How can a small protein grip a surface that mixes acidic side chains, which are costly to strip of water, with arginines and exposed rings? This is the problem posed by a site on a DUF3885 domain-containing protein from Bacillus, approached here with an 89-residue minibinder.

Target sequence: MYVLPVNEYVLENFPGLRLTPPLFYNWQIGIRFEIGVGYNVNAAYLHNPYIDNAYKRAVTLFKSLHVDDNDIFVIADAVGFGGGRRYKSKLHIFSRYIREKAVLKKLQHIAVSYTCSDDDDKTHRFFLRCKAGDVRYISMLRAICNQDMGIKPSISQDIYFINIKKRTIFHLYDDRGCDILAAAAETIRDMYETYNSWILDYDREKINCLFEPLRGRELNTSIKG

Starting binder: MERLPFGLTILKERKKKKKRSGSPITVLDVEDANGNEFELEIDLGFPGYEPRVIVKFDKDTEQEDIKKVAEDVKKEFPNADVVIKPLDD

Computed backbone of the complex, before any changes:
């Protein structure tokens, strides 16, 4: 069998999607959120209100979309590393953040030979099907936010969470931002409405058109800011 | 010859690969007026998010020198967030 369950799932439910960041521009239905707000250089590399707020937003958005018994794929993409040694035997992301060894034994790995960016290197994709409750996701999301902050532990790879039944993809880029995709707009309309003030202003107009299509008001929205 | 404003001297420019998708990070190895060496990692990020310059310092560097370099970097890159962390990170 050459077609992996995750690849078959993405082909069926997100036809034409290139699963590479920034995901928002690779699909028709999504929201971009601002996670960290108001970075303060004087508090850099120590825990501070900026990063605590980023943790709260990331976890809040994840929990608004997932409950513990949801079936998910957790995908980790590691770019630009030669040698077979670095994958399963050295990839601590899954061993640190997956609760049960029996679940961890289901981990699979492929090499993905392309990206949509000008990246010259292969991507090594690791993926696992599990329950959302099998993942220490609060700690995992914090580690993603920590990448550039001098805070340990940190995760520097791209991590995607696919909710199999809801047909959503969650990608926290780092402390700055999160992209959420869906196969249907109605799946994430409640997020659009509830966390509207967290939507990244750069793409707010495009996102508004998706959820509120009768809107010459887009000019008025940018004025109100 | 290659200097940034405010007394920072560029010693070397190089590329560094990320562990995730994206362009390689541009790294400037610089020296301040007091002879302290820093790495400046320039990460442009994705559209819509602030670009970032990460100032990496030797742990023996005086806090006032780190602060001055961060201020000078912010003046040179006013649209970026300036992030400070130790080199050993």

All structures and outcomes are computed rather than measured, with each change judged from the modelled interface. Each step modifies the best design so far, called the baseline, and is compared with it.

## Step 1: R20Q and D43Y

The R20Q/D43Y mutant should bind the target far less avidly than the baseline. Binder Arg20, in a loop, forms a salt bridge with target Asp174 and hydrogen bonds with Gln147 and the Tyr173 backbone; neutral glutamine keeps none of these. On strand 3, tyrosine gives up binder Asp43's salt bridge to target Arg176. The binder shifts, and either loss could be responsible.

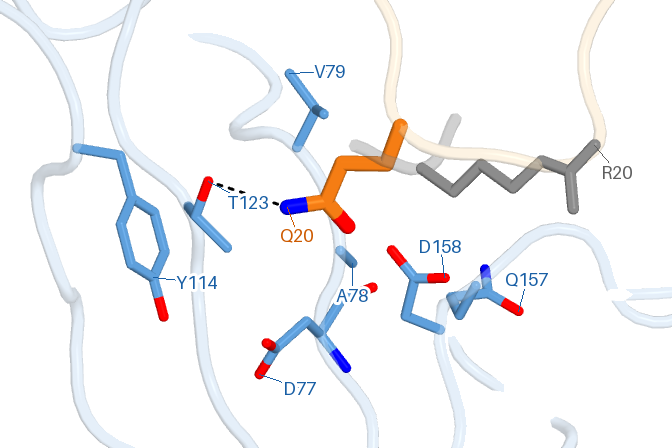
R20Q near target Asp77, Val79 and Asp158, with the old side chain gray, the new one orange and target residues blue. In every panel, a dashed line is a polar contact in that particular model; only those that persist from model to model count as bonds in the text.

## Step 2: F46V and D88R

What F46V with D88R produces is tighter predicted binding. Binder loop residue Phe46 lies against target Pro21, Pro22 and Tyr173, whereas the smaller valine keeps only Tyr173. Position 88 makes no lasting contact either way. Elsewhere, binder Lys67 meets target Asn42, and the binder's Ile84 backbone bonds to target Tyr39. The local contacts do not explain the gain. Both changes enter the baseline.

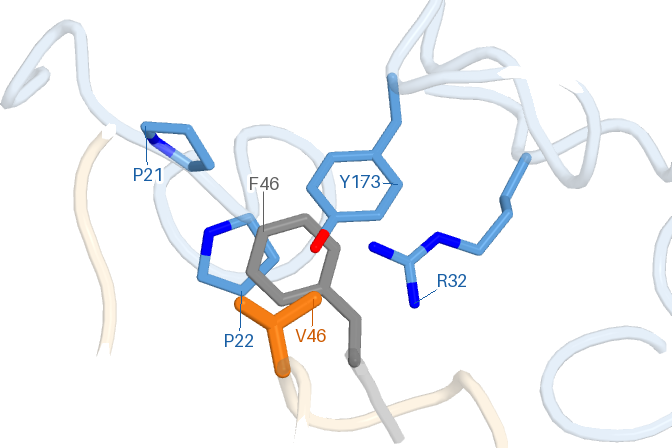
F46V beside target Pro21, Pro22, Arg32 and Tyr173.

## Step 3: Y49P and A70D

The sequence containing Y49P and A70D is predicted to bind much more loosely. Binder loop residue Tyr49 rests against target Arg32, Tyr173, Arg176 and Gly177; proline merely grazes Arg32. On helix 1, aspartate loses binder Ala70's nonpolar contact with target Val41. Both changes remove packing, which may explain why the binder moves.

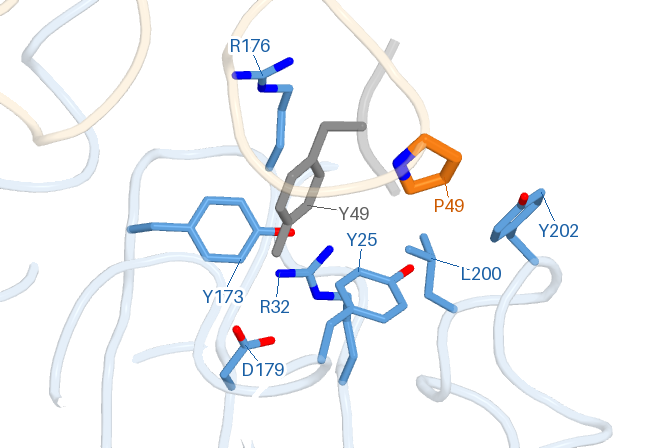
Y49P near target Arg32, Tyr173 and Arg176.

## Step 4: R20A and Y49F

For binding, R20A with Y49F is expected to be harmful. Alanine at binder position 20 still touches target Tyr173 but cannot bond to it or pair with Asp174. Phe49, lacking tyrosine's hydroxyl, leaves target Arg32 and Gly177 and meets Leu200 as the binder shifts. Nonpolar contact apparently cannot replace the lost polar interactions.

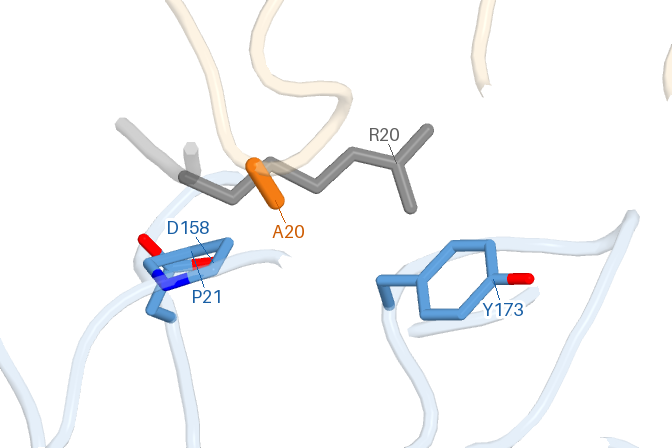
R20A near target Pro21, Asp158 and Tyr173, with the old binder laid onto the new pose.

## Step 5: K19H and Y49R

With K19H and Y49R, predicted affinity stays about level. Binder loop residue 19 trades its backbone hydrogen bond to target Val79 for a bond to Asp148. Binder Arg49 forms a salt bridge with target Glu34 and bonds to the Gly36 and Arg176 backbones. In this shifted arrangement, new polar contacts may offset those lost. The baseline stands.

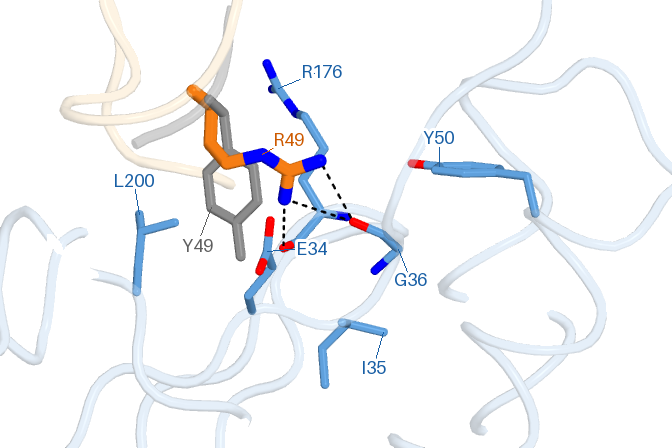
Y49R near target Glu34, Gly36 and Arg176, with the old binder laid onto the new pose.

## Step 6: K18R and R52F

In silico, K18R with R52F should lower affinity sharply. The model cannot place this variant reliably, so its contacts are unknown. In the baseline, binder loop residue Lys18 only brushes the target, while Arg52 on strand 4 pairs with target Asp148 and Asp175. Removing that positive charge is the likelier cause.

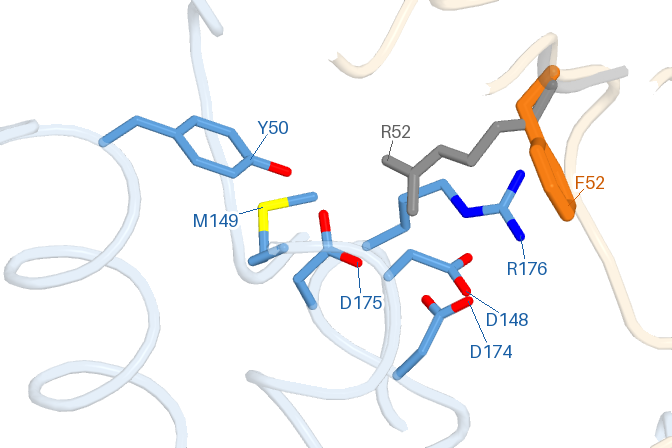
R52F near target Asp148, Asp174 and Asp175, with the variant laid onto the earlier design's pose.

## Step 7: K17M and E50P

The K17M/E50P mutant should bind less avidly than the baseline. Methionine resembles lysine in shape but is uncharged, so binder loop position 17 loses its salt bridge to target Asp121. Binder Pro50, also in a loop, preserves the backbone hydrogen bond to target Arg176. The lost ion pair is a plausible cause, although proline also constrains the chain.

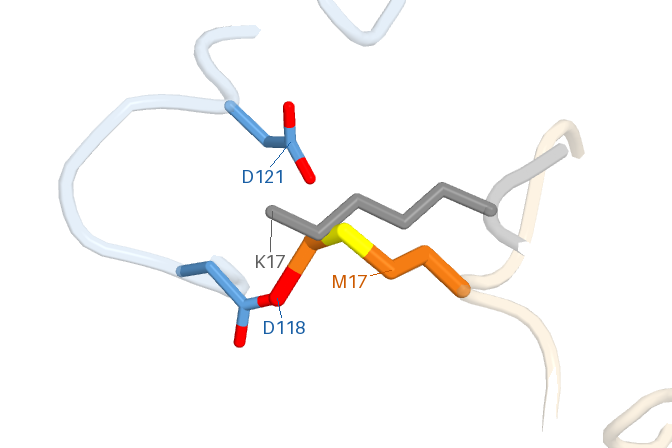
K17M near target Asp118 and Asp121.

## Step 8: I54N and I84V

What I54N with I84V produces is weaker predicted binding. On binder strand 4, asparagine replaces isoleucine's packing against target Asp148 with a hydrogen bond, while neighboring Arg52 stops packing there. On strand 5, Val84 retains the backbone bond to target Tyr39. A new hydrogen bond may not repay the cost of lost packing and displaced water.

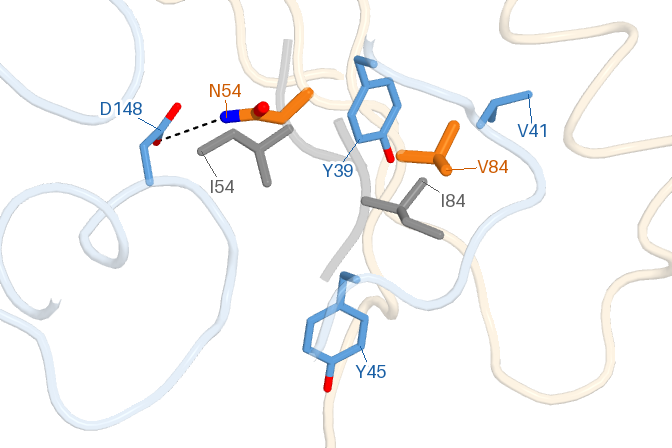
I84V and I54N near target Tyr39, Val41, Tyr45 and Asp148.

## Step 9: K19R and S21G

The sequence containing K19R and S21G is expected to bind more loosely. Binder Arg19 keeps the charge but loses the backbone bond to target Val79. Gly21, like serine, makes only glancing contact, and binder Lys17 parts from target Asp121. Glycine's flexibility may unsettle this loop, though its effect is not isolated.

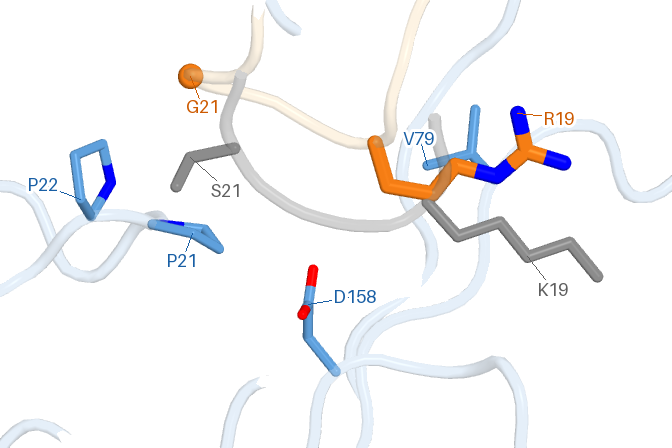
K19R and S21G near target Pro21, Val79 and Asp158, with the old binder laid onto the new pose.

## Step 10: V83F and I84W

For predicted binding, V83F with I84W is severely harmful. Both enlarge binder strand 5. Phe83 adds target Tyr50 to valine's contacts with Tyr39 and Met149, and Trp84 spreads over target Tyr39, Ala43 and Ala44. However, binder Lys19 loses its bond to target Val79, and binder Arg20 its packing on Tyr173. Extra bulk here may disturb the fit elsewhere.

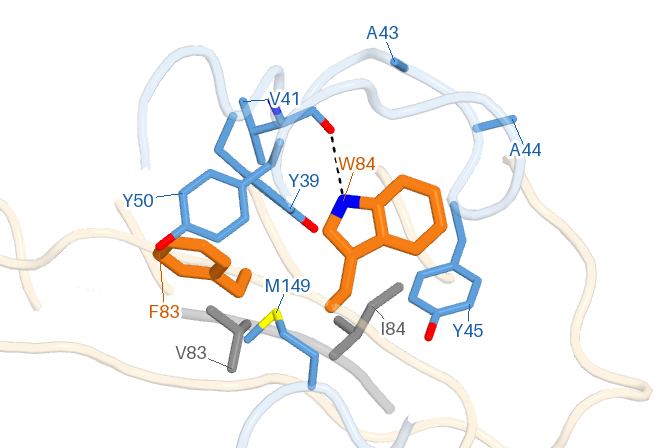
I84W and V83F near target Tyr39, Ala43, Ala44, Tyr50 and Met149.

## Step 11: K17R and R20D

With K17R and R20D, predicted affinity falls. Binder Arg17 leaves target Asp121 for Phe81, so retaining a charge does not guarantee retaining its partner. Binder Asp20 touches target Ser156 and Gln157 but loses Tyr173 and Asp174. A short acidic side chain probably suits this aspartate-rich region poorly.

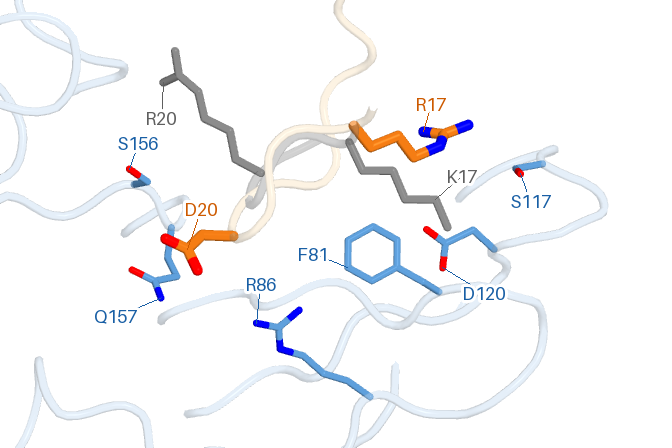
R20D and K17R near target Phe81, Ser156 and Gln157, with the old binder laid onto the new pose.

## Step 12: S21Y and K85R

In silico, S21Y with K85R should leave affinity essentially unaltered. Binder Tyr21 settles against target Pro21, which serine only skims, while Arg85 on strand 5 reproduces lysine's contacts with target Met149 and Gly150. Binder Arg20 and Val46 lose packing on target Tyr173, perhaps cancelling any gain. Neither change is kept.

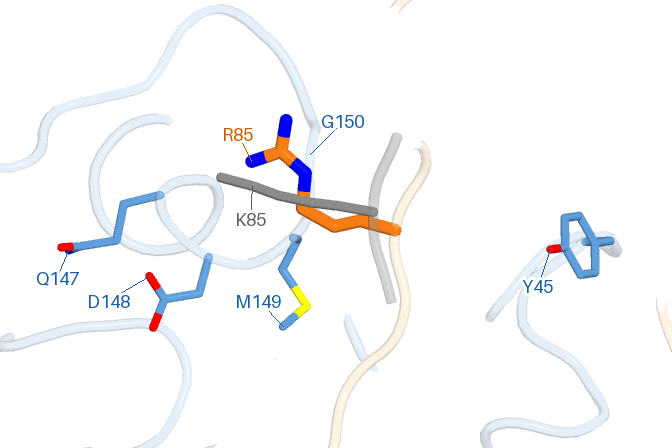
K85R beside target Met149 and Gly150.

## Step 13: R52L and Q63F

The R52L/Q63F mutant should bind far less avidly than the baseline. Leucine cannot reproduce binder Arg52's salt bridges to target Asp148 and Asp175, and makes no lasting contact. The binder docks differently, with Phe63 on helix 1 newly touching target Val41 and Tyr45. Together with step 6, this suggests that Arg52 anchors the binder.

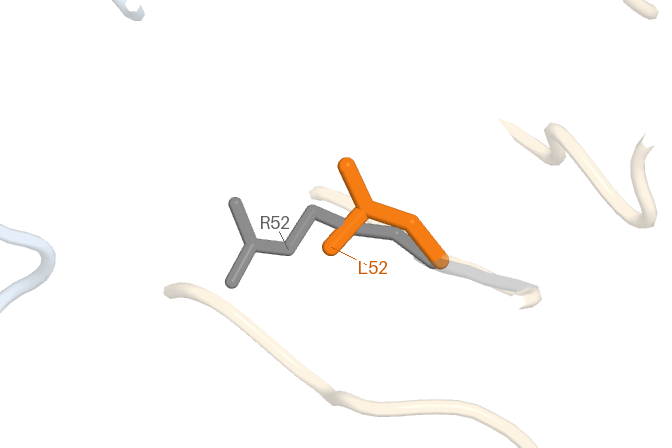
R52L, with the old binder laid onto the new pose and no target residue close enough to draw.

## Step 14: K18G and Y49F

What K18G with Y49F produces is much weaker predicted binding. Binder Gly18 loses lysine's faint contacts, and Phe49 exchanges tyrosine's partners for target Leu200 alone. The binder shifts, breaking its links to target Asp121 and Val79. Loop flexibility and the missing hydroxyl could each contribute.

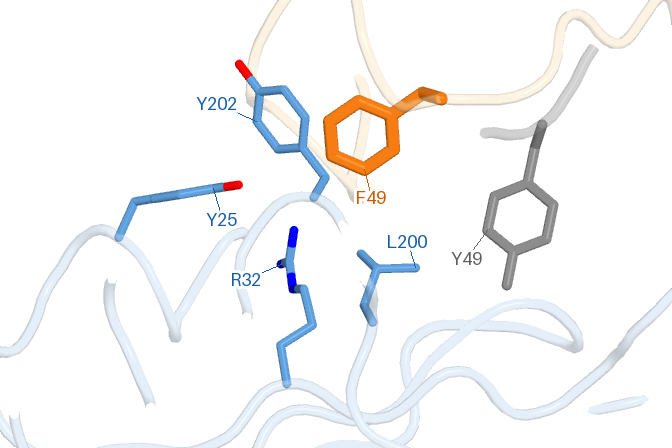
Y49F near target Tyr25, Arg32 and Leu200, with the old binder laid onto the new pose.

## Step 15: V46F and I84W

The sequence containing V46F and I84W is predicted to bind more loosely. Restoring binder Phe46 recovers contact with target Pro21 and Pro22. Trp84 reaches target Ala44 and Tyr45 but loses the backbone bond to Tyr39. As in step 10, binder Arg20 stops packing on target Tyr173, which casts suspicion on the tryptophan common to both variants.

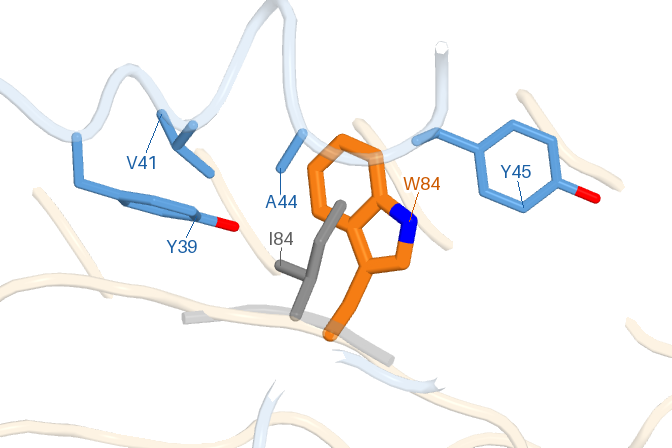
I84W near target Tyr39, Ala44 and Tyr45.

## Step 16: R20K and S21F

For binding, R20K with S21F is expected to be beneficial. Binder Lys20 keeps arginine's packing and its bond to the target's Tyr173 backbone, adds a bond to Gln147, and no longer crowds positive Arg176. Target Asp174 now pairs with binder Arg52 instead. Binder Phe21 covers target Thr20, Pro21 and Tyr114, and its backbone bonds to Asp158. Better charge placement and aromatic packing may both contribute, and both changes are kept.

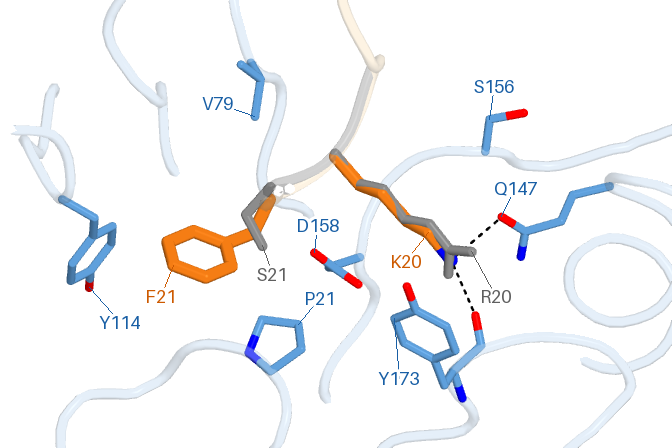
R20K and S21F near target Pro21, Tyr114, Gln147, Asp158 and Tyr173.

## The resulting design

The best design carries R20K, S21F, F46V and D88R. It is predicted to bind more tightly than the starting binder, with a confidently modelled interface.

Final binder: MERLPFGLTILKERKKKKKKFGSPITVLDVEDANGNEFELEIDLGVPGYEPRVIVKFDKDTEQEDIKKVAEDVKKEFPNADVVIKPLRD

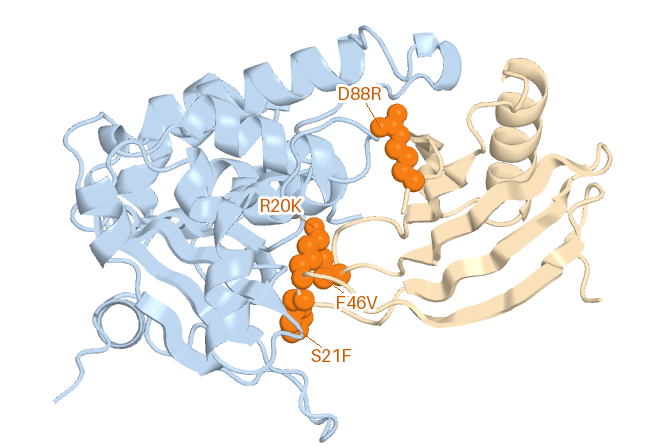
The final complex, with the target pale blue, the binder pale orange and side chains that differ from the start as orange spheres.

Because the changes come in pairs, individual preferences remain inferences. The predictions favor positive binder side chains facing the target's aspartates: Arg52 at Asp148, Asp174 and Asp175, Lys17 at Asp121, and a long basic residue at position 20 beside Asp158 and Tyr173.

Around these charges, they favor fitted packing: binder Phe21 against target Pro21 and Tyr114, compact Val46 against Tyr173, and Tyr49 against Arg32 and Arg176, although arginine appears tolerable at 49. Binder Ile54, Val83 and Ile84 supply moderately sized nonpolar side chains, and backbone bonds from positions 19 and 84 secure target Val79 and Tyr39.

The predictions argue against nonpolar residues at binder position 52, neutral or acidic ones at 20, proline or phenylalanine at 49, glycine at 18 or 21, and tryptophan at 84.